# Minibinder variants against a Parvibaculum PAS domain-containing protein

Target: MLNNVTQFQLLENFAALPPKLGALHAWWSKVQDAKGGALPGRTDVDPAALRNLLPHIALVDVLRDPLDWRYRLVGTRLVEVMGGERTGKRMRELLSPPAIEGSLMLMTRILETRAPLAFMGTLYWLEKEYVGFTALVLPLSNDGTEIDMGMMGLDFELPA

Starting binder: MDRERAVEAEIEAIRSAGEVTAEQMRYIRILAAYRNLYRKEREGELTDEMRPYYEAYGREIAQ

Here is the predicted structure of the unmutated complex.
């Protein structure tokens, strides 16, 4: 757990990622390698290369003063499970206070490390605490210096 | 016997055994979800959306 309030838990072993999130991480890593270690930017997000992953991802903007994520694009699977129109909304408009705290702690870590981060949780702020998820958050930079976007992949724990 | 108490005891037993693996943490989450869904079923509040989770989690913890 990041702390007892957030109910989010870091997943440090990326080999344990669900297959689609593992594929998303591999895509990000390949782009970074091809750029000599520079972070991928928005122009590197190729819908054809990500085709089978697109329903499971969201693109978000980094906002500052105050720090937040803002949804830019939301995959259809995320909408199907979490509901609601999210495009243009900030995380603090959508999350409960414990989940906002967790989101900001994770965001701070990503901005500091400039590296992918994975974590596990439940949809408790949607009153769907019975739905577990794994998330992968990938930093993006359009100018090569500032992290100004993120790509979030989610895999939901669903019955077979 | 009270299933809710049995599930709570199992969660506590796993947590009190020391370091908890990622797989055990997933299992604790399933146990907690089952307990909450069991309570909702008893209270007549289990929805059609919740039912597949309740049934799947019930099968998993029975094994």
């Amino acid at each position: 757990m990041l702390n007892n309030v957030t109910q989010f838990q870091l997943l440090e072993n990326f080999a344990a990622l669900p297959p689609k999130l593992g594929a998303l991480h591999a895509w990000w890593s390949k782009v970074q390698d091809a750029k000599g270690g520079a972070l991928p930017g928005r122009t590197d997000v190729d819908p054809a290369a990500l085709r089978n992953l697109l329903p499971h991802i969201a693109l978000v903007d980094v906002l500052r003063d105050p720090l937040d994520w803002r949804y830019r694009l939301v995959g259809t699977r995320l909408v199907e499970v979490m509901g609601g129109e999210r495009t243009g909304k900030r995380m603090r408009e959508l999350l409960s206070p414990p989940a906002i705290e967790g989101s900001l702690m994770l965001m701070t870590r990503i901005l500091e490390t400039r590296a992918p981060l994975a974590f596990m949780g439940t949809l408790y702020w949607l009153e769907k605490e019975y739905v577990g998820f794994t998330a992968l958050v990938l930093p993006l930079s359009n100018d090569g210096t500032e992290i100004d976007m993120g790509m979030m992949g989610l895999d939901f724990e669903l019955p077979a | 016997m009270d299933r809710e108490r049995a599930v709570e005891a199992e969660i506590e037993a796993i947590r009190s055994a020391g370091e908890v693996t990622a797989e055990q943490m997933r299992y604790i989450r399933i146990l907690a979800a089952y307990r909450n869904l069991y309570r909702k079923e008893r209270e007549g509040e289990l929805t059609d959306e919740m039912r597949p989770y309740y049934e799947a989690y019930g099968r998993e913890i029975a094994q």

All structures and outcomes here are model predictions, untested by experiment.

## Helix 3, its preceding loop and the neighbouring helix 2 face

E49R, in the binder loop before helix 3, came out as a heavy loser for predicted binding. E49 had formed a salt bridge with target K128, and the variant could not be placed reliably on the target. Arginine probably turned that attraction into repulsion.

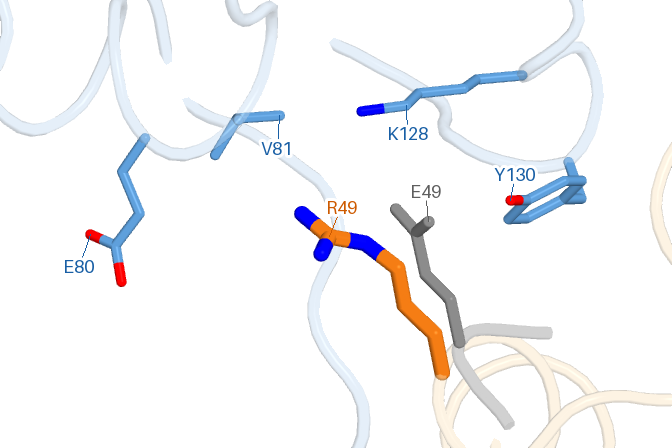
E49R near target K128 and Y130, with the old side chain gray, the new one orange and target residues blue. Throughout, dashed lines are the polar contacts of just the one model drawn; the text goes by what most predictions agree on, which may be fewer bonds.

The interface after R3I+M25Q+R29M+A56Y was plausibly more stable, and this variant became the baseline. On binder helix 3, A56 had only grazed target P159, whereas Y56 hydrogen-bonded to target E157 and lay against E157, L158 and P159. On helix 2, Q25 kept methionine's contact with target Q9 and added M120. M29 settled against target G132, giving up arginine's contacts with M120, T122 and the G121 backbone. Position 3, on helix 1, had no lasting contact either way. The tyrosine's wider reach was an appealing explanation, but this variant did not separate the substitutions.

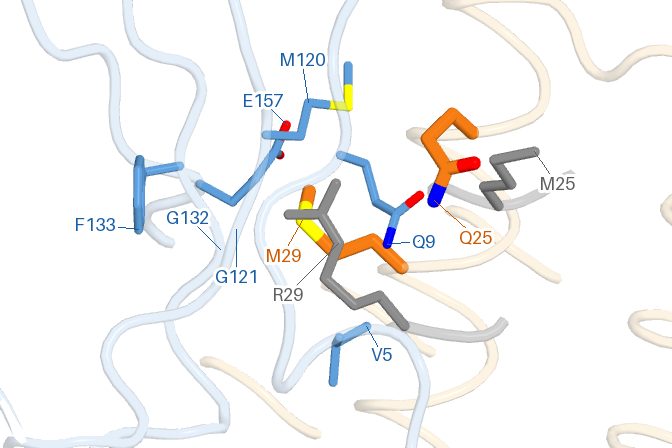
R29M and M25Q beside target Q9, M120, G121 and G132.

M50W was expected to weaken binding severely and was dropped. The helix 3 methionine had rested on target Y130, but tryptophan yielded no trustworthy complex. Its large, rigid ring may not have fitted where a flexible chain had.

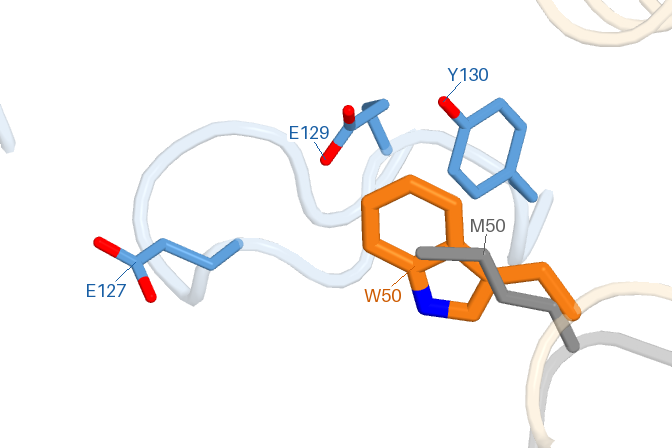
M50W beside target E127, E129 and Y130.

Predicted binding under A22K+I30E+L37F+Y57L was badly impaired, and no dependable pose emerged. On binder helix 2, A22 had lightly touched target L11, A16 and M120, I30 had brushed E157, and L37 had leaned on Y130. Y57, on helix 3, had hydrogen-bonded to the target Y130 backbone and contacted E157. Crowding at 22 or 37, a new acid near target E157 and loss of the tyrosine hydroxyl were all possible causes.

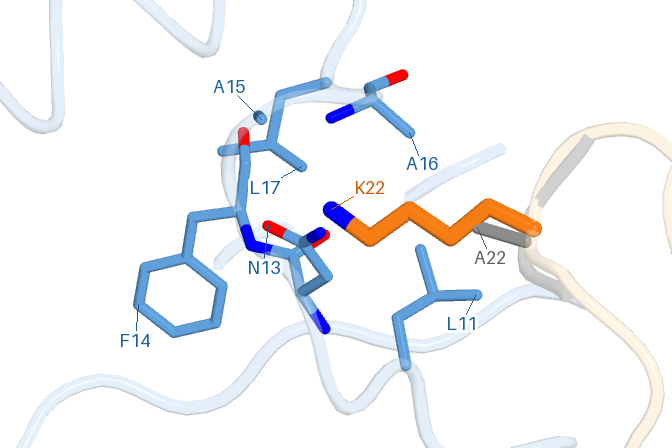
A22K, laid onto the earlier design's pose, near target L11, A15, A16 and L17.

Seemingly, Y53L+Y56L had far lower predicted affinity than the baseline. Binder Y53 had covered target Y130, V131, L158 and P159, while Y56 had held the stretch from E157 to P159. With both replaced, the binder's position became uncertain. Leucine is hydrophobic too, but probably could not reproduce the reach and flat surface of these rings.

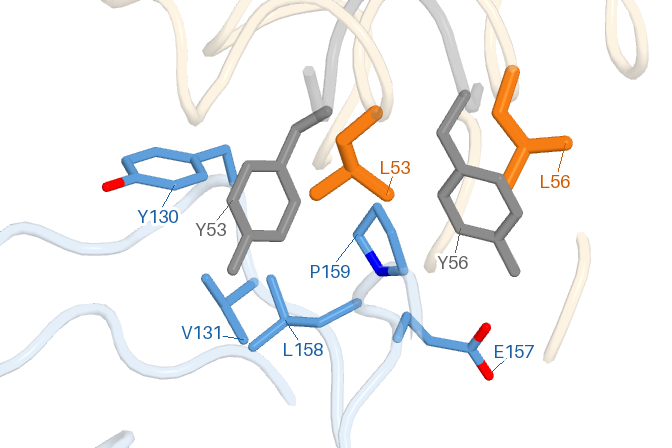
Y53L+Y56L beside target Y130, V131, E157, L158 and P159.

## Around target Y130 and E157

Binding was modelled for A33I+M50E, which helped greatly and became the baseline. On binder helix 2, A33 had scarcely reached target Y130, while I33 pressed against both Y130 and T122, plausibly filling a gap. E50 retained methionine's contact with Y130, although its charge sat close to that of target E129. Elsewhere, binder K40 gained a salt bridge to E129, perhaps offsetting the repulsion, and binder M29 reached target M120. The gain belonged to the pair, since neither substitution was made alone.

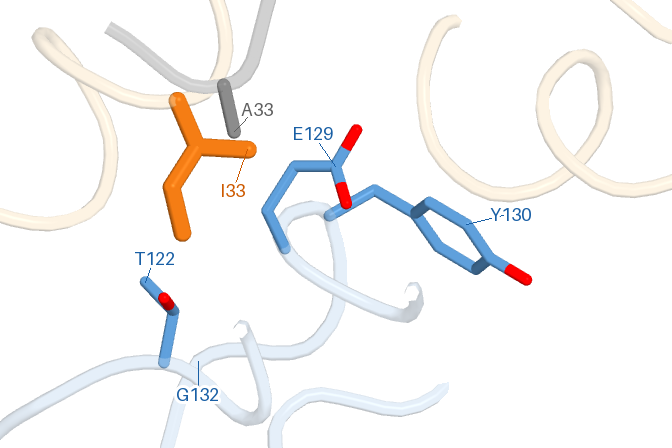
A33I near target T122, E129, Y130 and G132.

R26A, on helix 2, rated as a loser for predicted binding. Arginine had contacted target M120 and E157 and formed a salt bridge with the latter. Alanine kept only M120, and binder M29 also lost touch with E157. A long, positive side chain apparently suited this acidic spot.

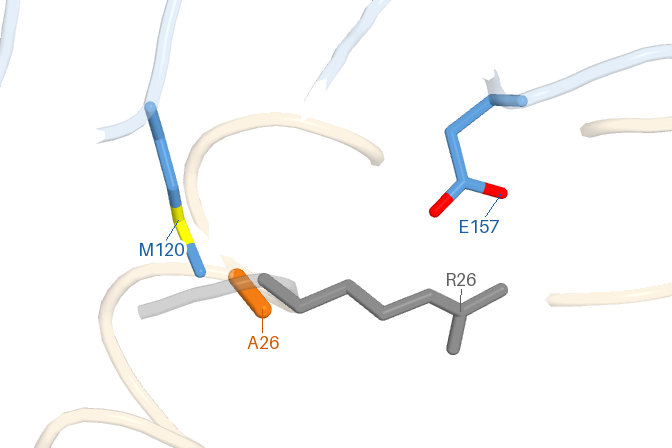
R26A beside target M120 and E157.

The interface after R26K+L37V+E50D+Y57R was plausibly far less stable, with no credible binding mode. In the baseline, binder R26 had paired with target E157, L37 and E50 had flanked target Y130, and Y57 had hydrogen-bonded to the backbone of target Y130 and G132. R26K, L37V and E50D each preserved chemical character but shortened the side chain, while Y57R removed a ring. Lost reach may have mattered, though no single substitution could be blamed from this variant.

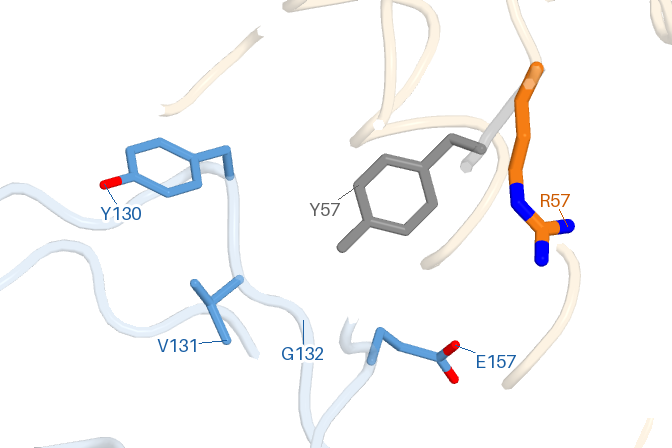
Y57R, laid onto the earlier design's pose, near target Y130, V131, G132 and E157.

## The helix 3 tyrosines

Y56A was expected to weaken binding sharply. Restoring the original alanine left only the contact with target P159, removing the hydrogen bond to E157 and the packing along E157 and L158. Other contacts rearranged: binder N36, for example, gained a hydrogen bond to target E129, while binder Q25 left target Q9 and R26 left M120. This reversion showed that the baseline depended on Y56.

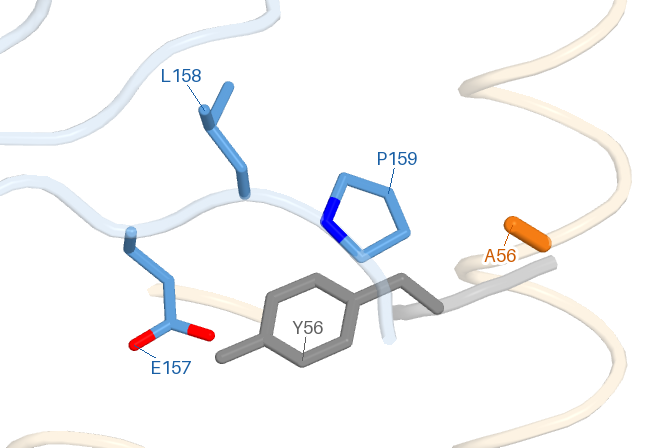
Y56A beside target E157, L158 and P159.

Predicted binding under Y53F was essentially preserved, and the baseline kept its tyrosine. Phenylalanine met the same target residues, Y130, V131, L158 and P159. The hydroxyl therefore seemed dispensable on this largely nonpolar patch, provided the ring remained.

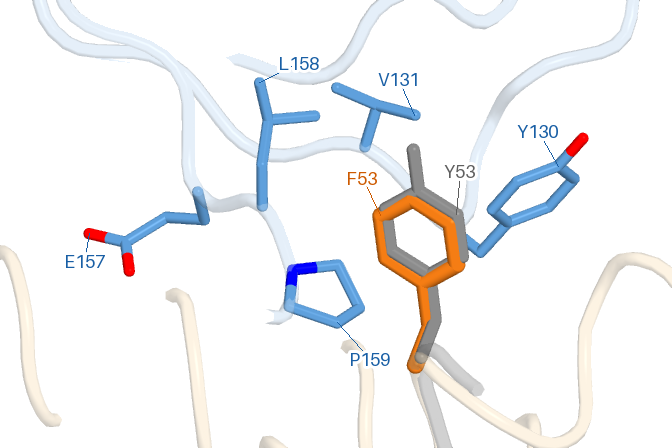
Y53F beside target Y130, V131, L158 and P159.

## The rim near the target's N-terminus

Seemingly, E23R had about the same predicted affinity as the baseline, and it was not carried forward. Early in binder helix 2, glutamate had skimmed target A16, and arginine only skimmed A15 and A16. With so little contact and no charged partner, reversing the charge probably had little to act on.

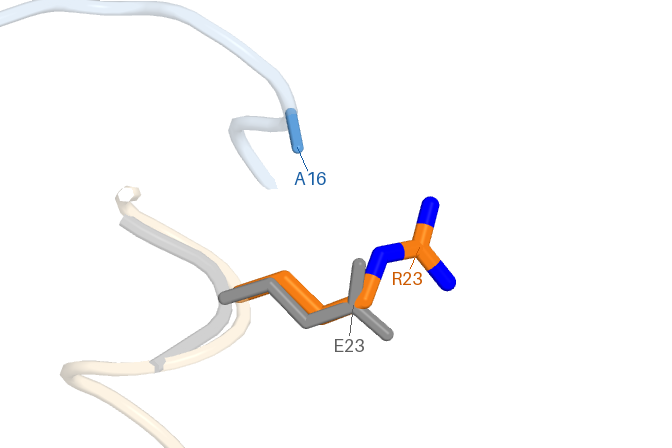
E23R near target A16.

Binding was modelled for R15M, on helix 1, which hurt it. Arginine had made glancing contact with target M1 and L2, and methionine with M1 alone. Binder E19 also moved out of a like-charge approach to target E12. These marginal changes did not explain the decline.

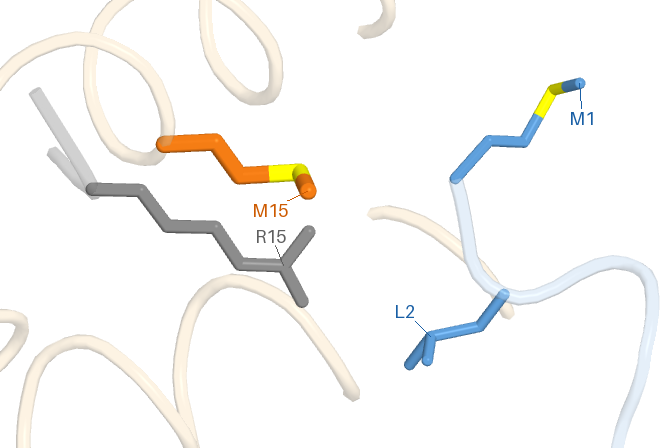
R15M near target M1 and L2.

Y27R, on helix 2, counted as a winner for predicted binding and became the baseline. Neither side chain made sustained contact with the target, but the backbone of binder V20, in the loop before that helix, gained a hydrogen bond to target N13. The effect may have been indirect, through the loop's position or the binder's overall charge, and the contacts left the cause open.

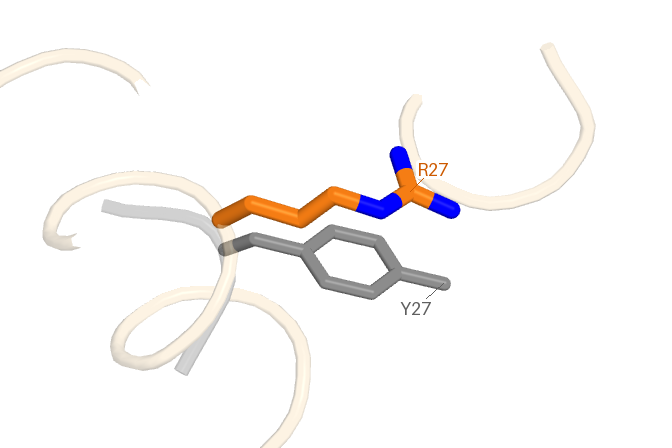
Y27R, with no target residue close enough to be drawn.

## The central contacts of helices 2 and 3

The interface after M29Y+I33N+P52F+Y56L was plausibly much less stable, and the binder found no well-defined placement. Binder M29 had nestled against target M120, G132, F133 and E157, and I33 against T122 and Y130. Binder P52 and Y56 had both met target P159, with Y56 also holding E157 and L158. The variant put bulky rings at 29 and 52, made 33 polar and removed the ring at 56. Any of these could have disrupted the fit.

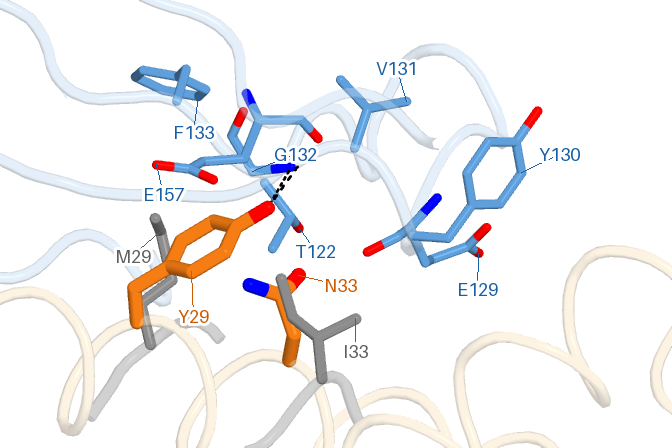
M29Y and I33N near target T122, Y130, G132, F133 and E157.

E50D was expected to weaken binding greatly. Aspartate, one methylene shorter, lost the contact with target Y130 yet stayed near the like charge of E129. Binder E19 also drew away from target E12. Together with the earlier methionine and tryptophan, this suggested that position 50 needed a slender chain long enough to lie against Y130.

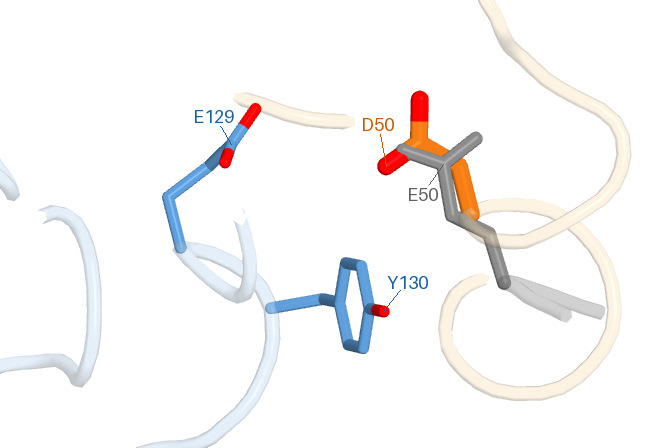
E50D beside target E129 and Y130.

Predicted binding under Y56N was impaired. Like alanine, asparagine touched only target P159. Although it can donate hydrogen bonds, it was apparently too short to replace tyrosine's bond to E157. The binder's loop before helix 2 also loosened, as E19 and V20 lost hydrogen bonds to target N13 and T21 left target A15.

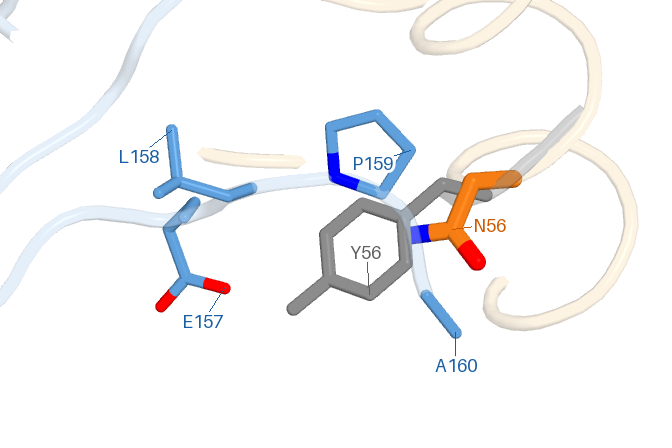
Y56N beside target E157, L158 and P159.

Seemingly, Y53L alone had far lower predicted affinity than the baseline. Leucine kept target Y130 and P159 but lost V131 and L158, and the binder shifted. New contacts, including binder I33 with target E157 and Y57 with P159, did not compensate, and binder A22 lost its backbone hydrogen bond to target A15. Since phenylalanine had been tolerated, the aromatic ring was probably what spanned this patch.

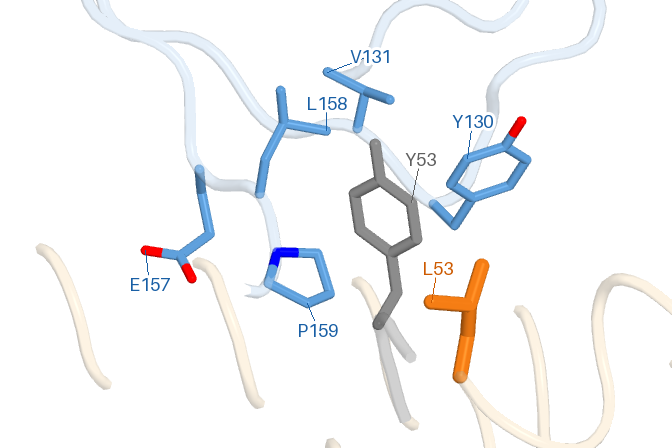
Y53L beside target Y130, V131, L158 and P159.

## The resulting design

The best design carried R3I+M25Q+Y27R+R29M+A33I+M50E+A56Y. It had a confidently modelled interface and was predicted to bind far better than the starting binder.

Sequence: MDIERAVEAEIEAIRSAGEVTAEQQRRIMILAIYRNLYRKEREGELTDEERPYYEYYGREIAQ

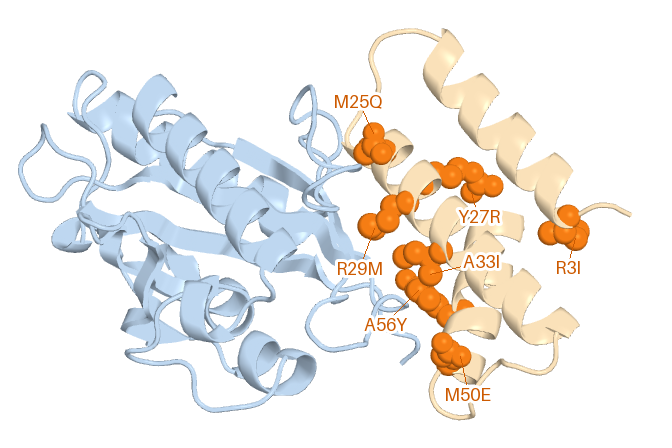
The final complex, with the target pale blue, the binder pale orange and side chains that differ from the start as orange spheres.

## What the target wants from a binder

The predictions favored aromatic rings on binder helix 3: tyrosine or phenylalanine at 53 to span target Y130, V131, L158 and P159, and tyrosine at 56 to cover E157 through P159 and hydrogen-bond to E157. They also favored arginine at 26 opposite target E157, a long, slender side chain such as glutamate at 50 against target Y130, and glutamate over arginine at 49. R27 helped without any steady contact, while position 23 accepted either charge.

Other features of the favored design were never tested singly. Binder M29 and I33 supplied hydrophobic packing against the target's strands, L37 flanked target Y130, K40 paired with target E129, and Y57 hydrogen-bonded to the target backbone. Binder residues 19 to 22 and Q25 held the target's N-terminal loop.

The predictions argued against leucine at 53, small side chains at 26 or 56, tryptophan or aspartate at 50, arginine at 49 and methionine at 15. At the central positions, matching charge or hydrophobicity was not enough when the side chain's length or shape was a poor fit.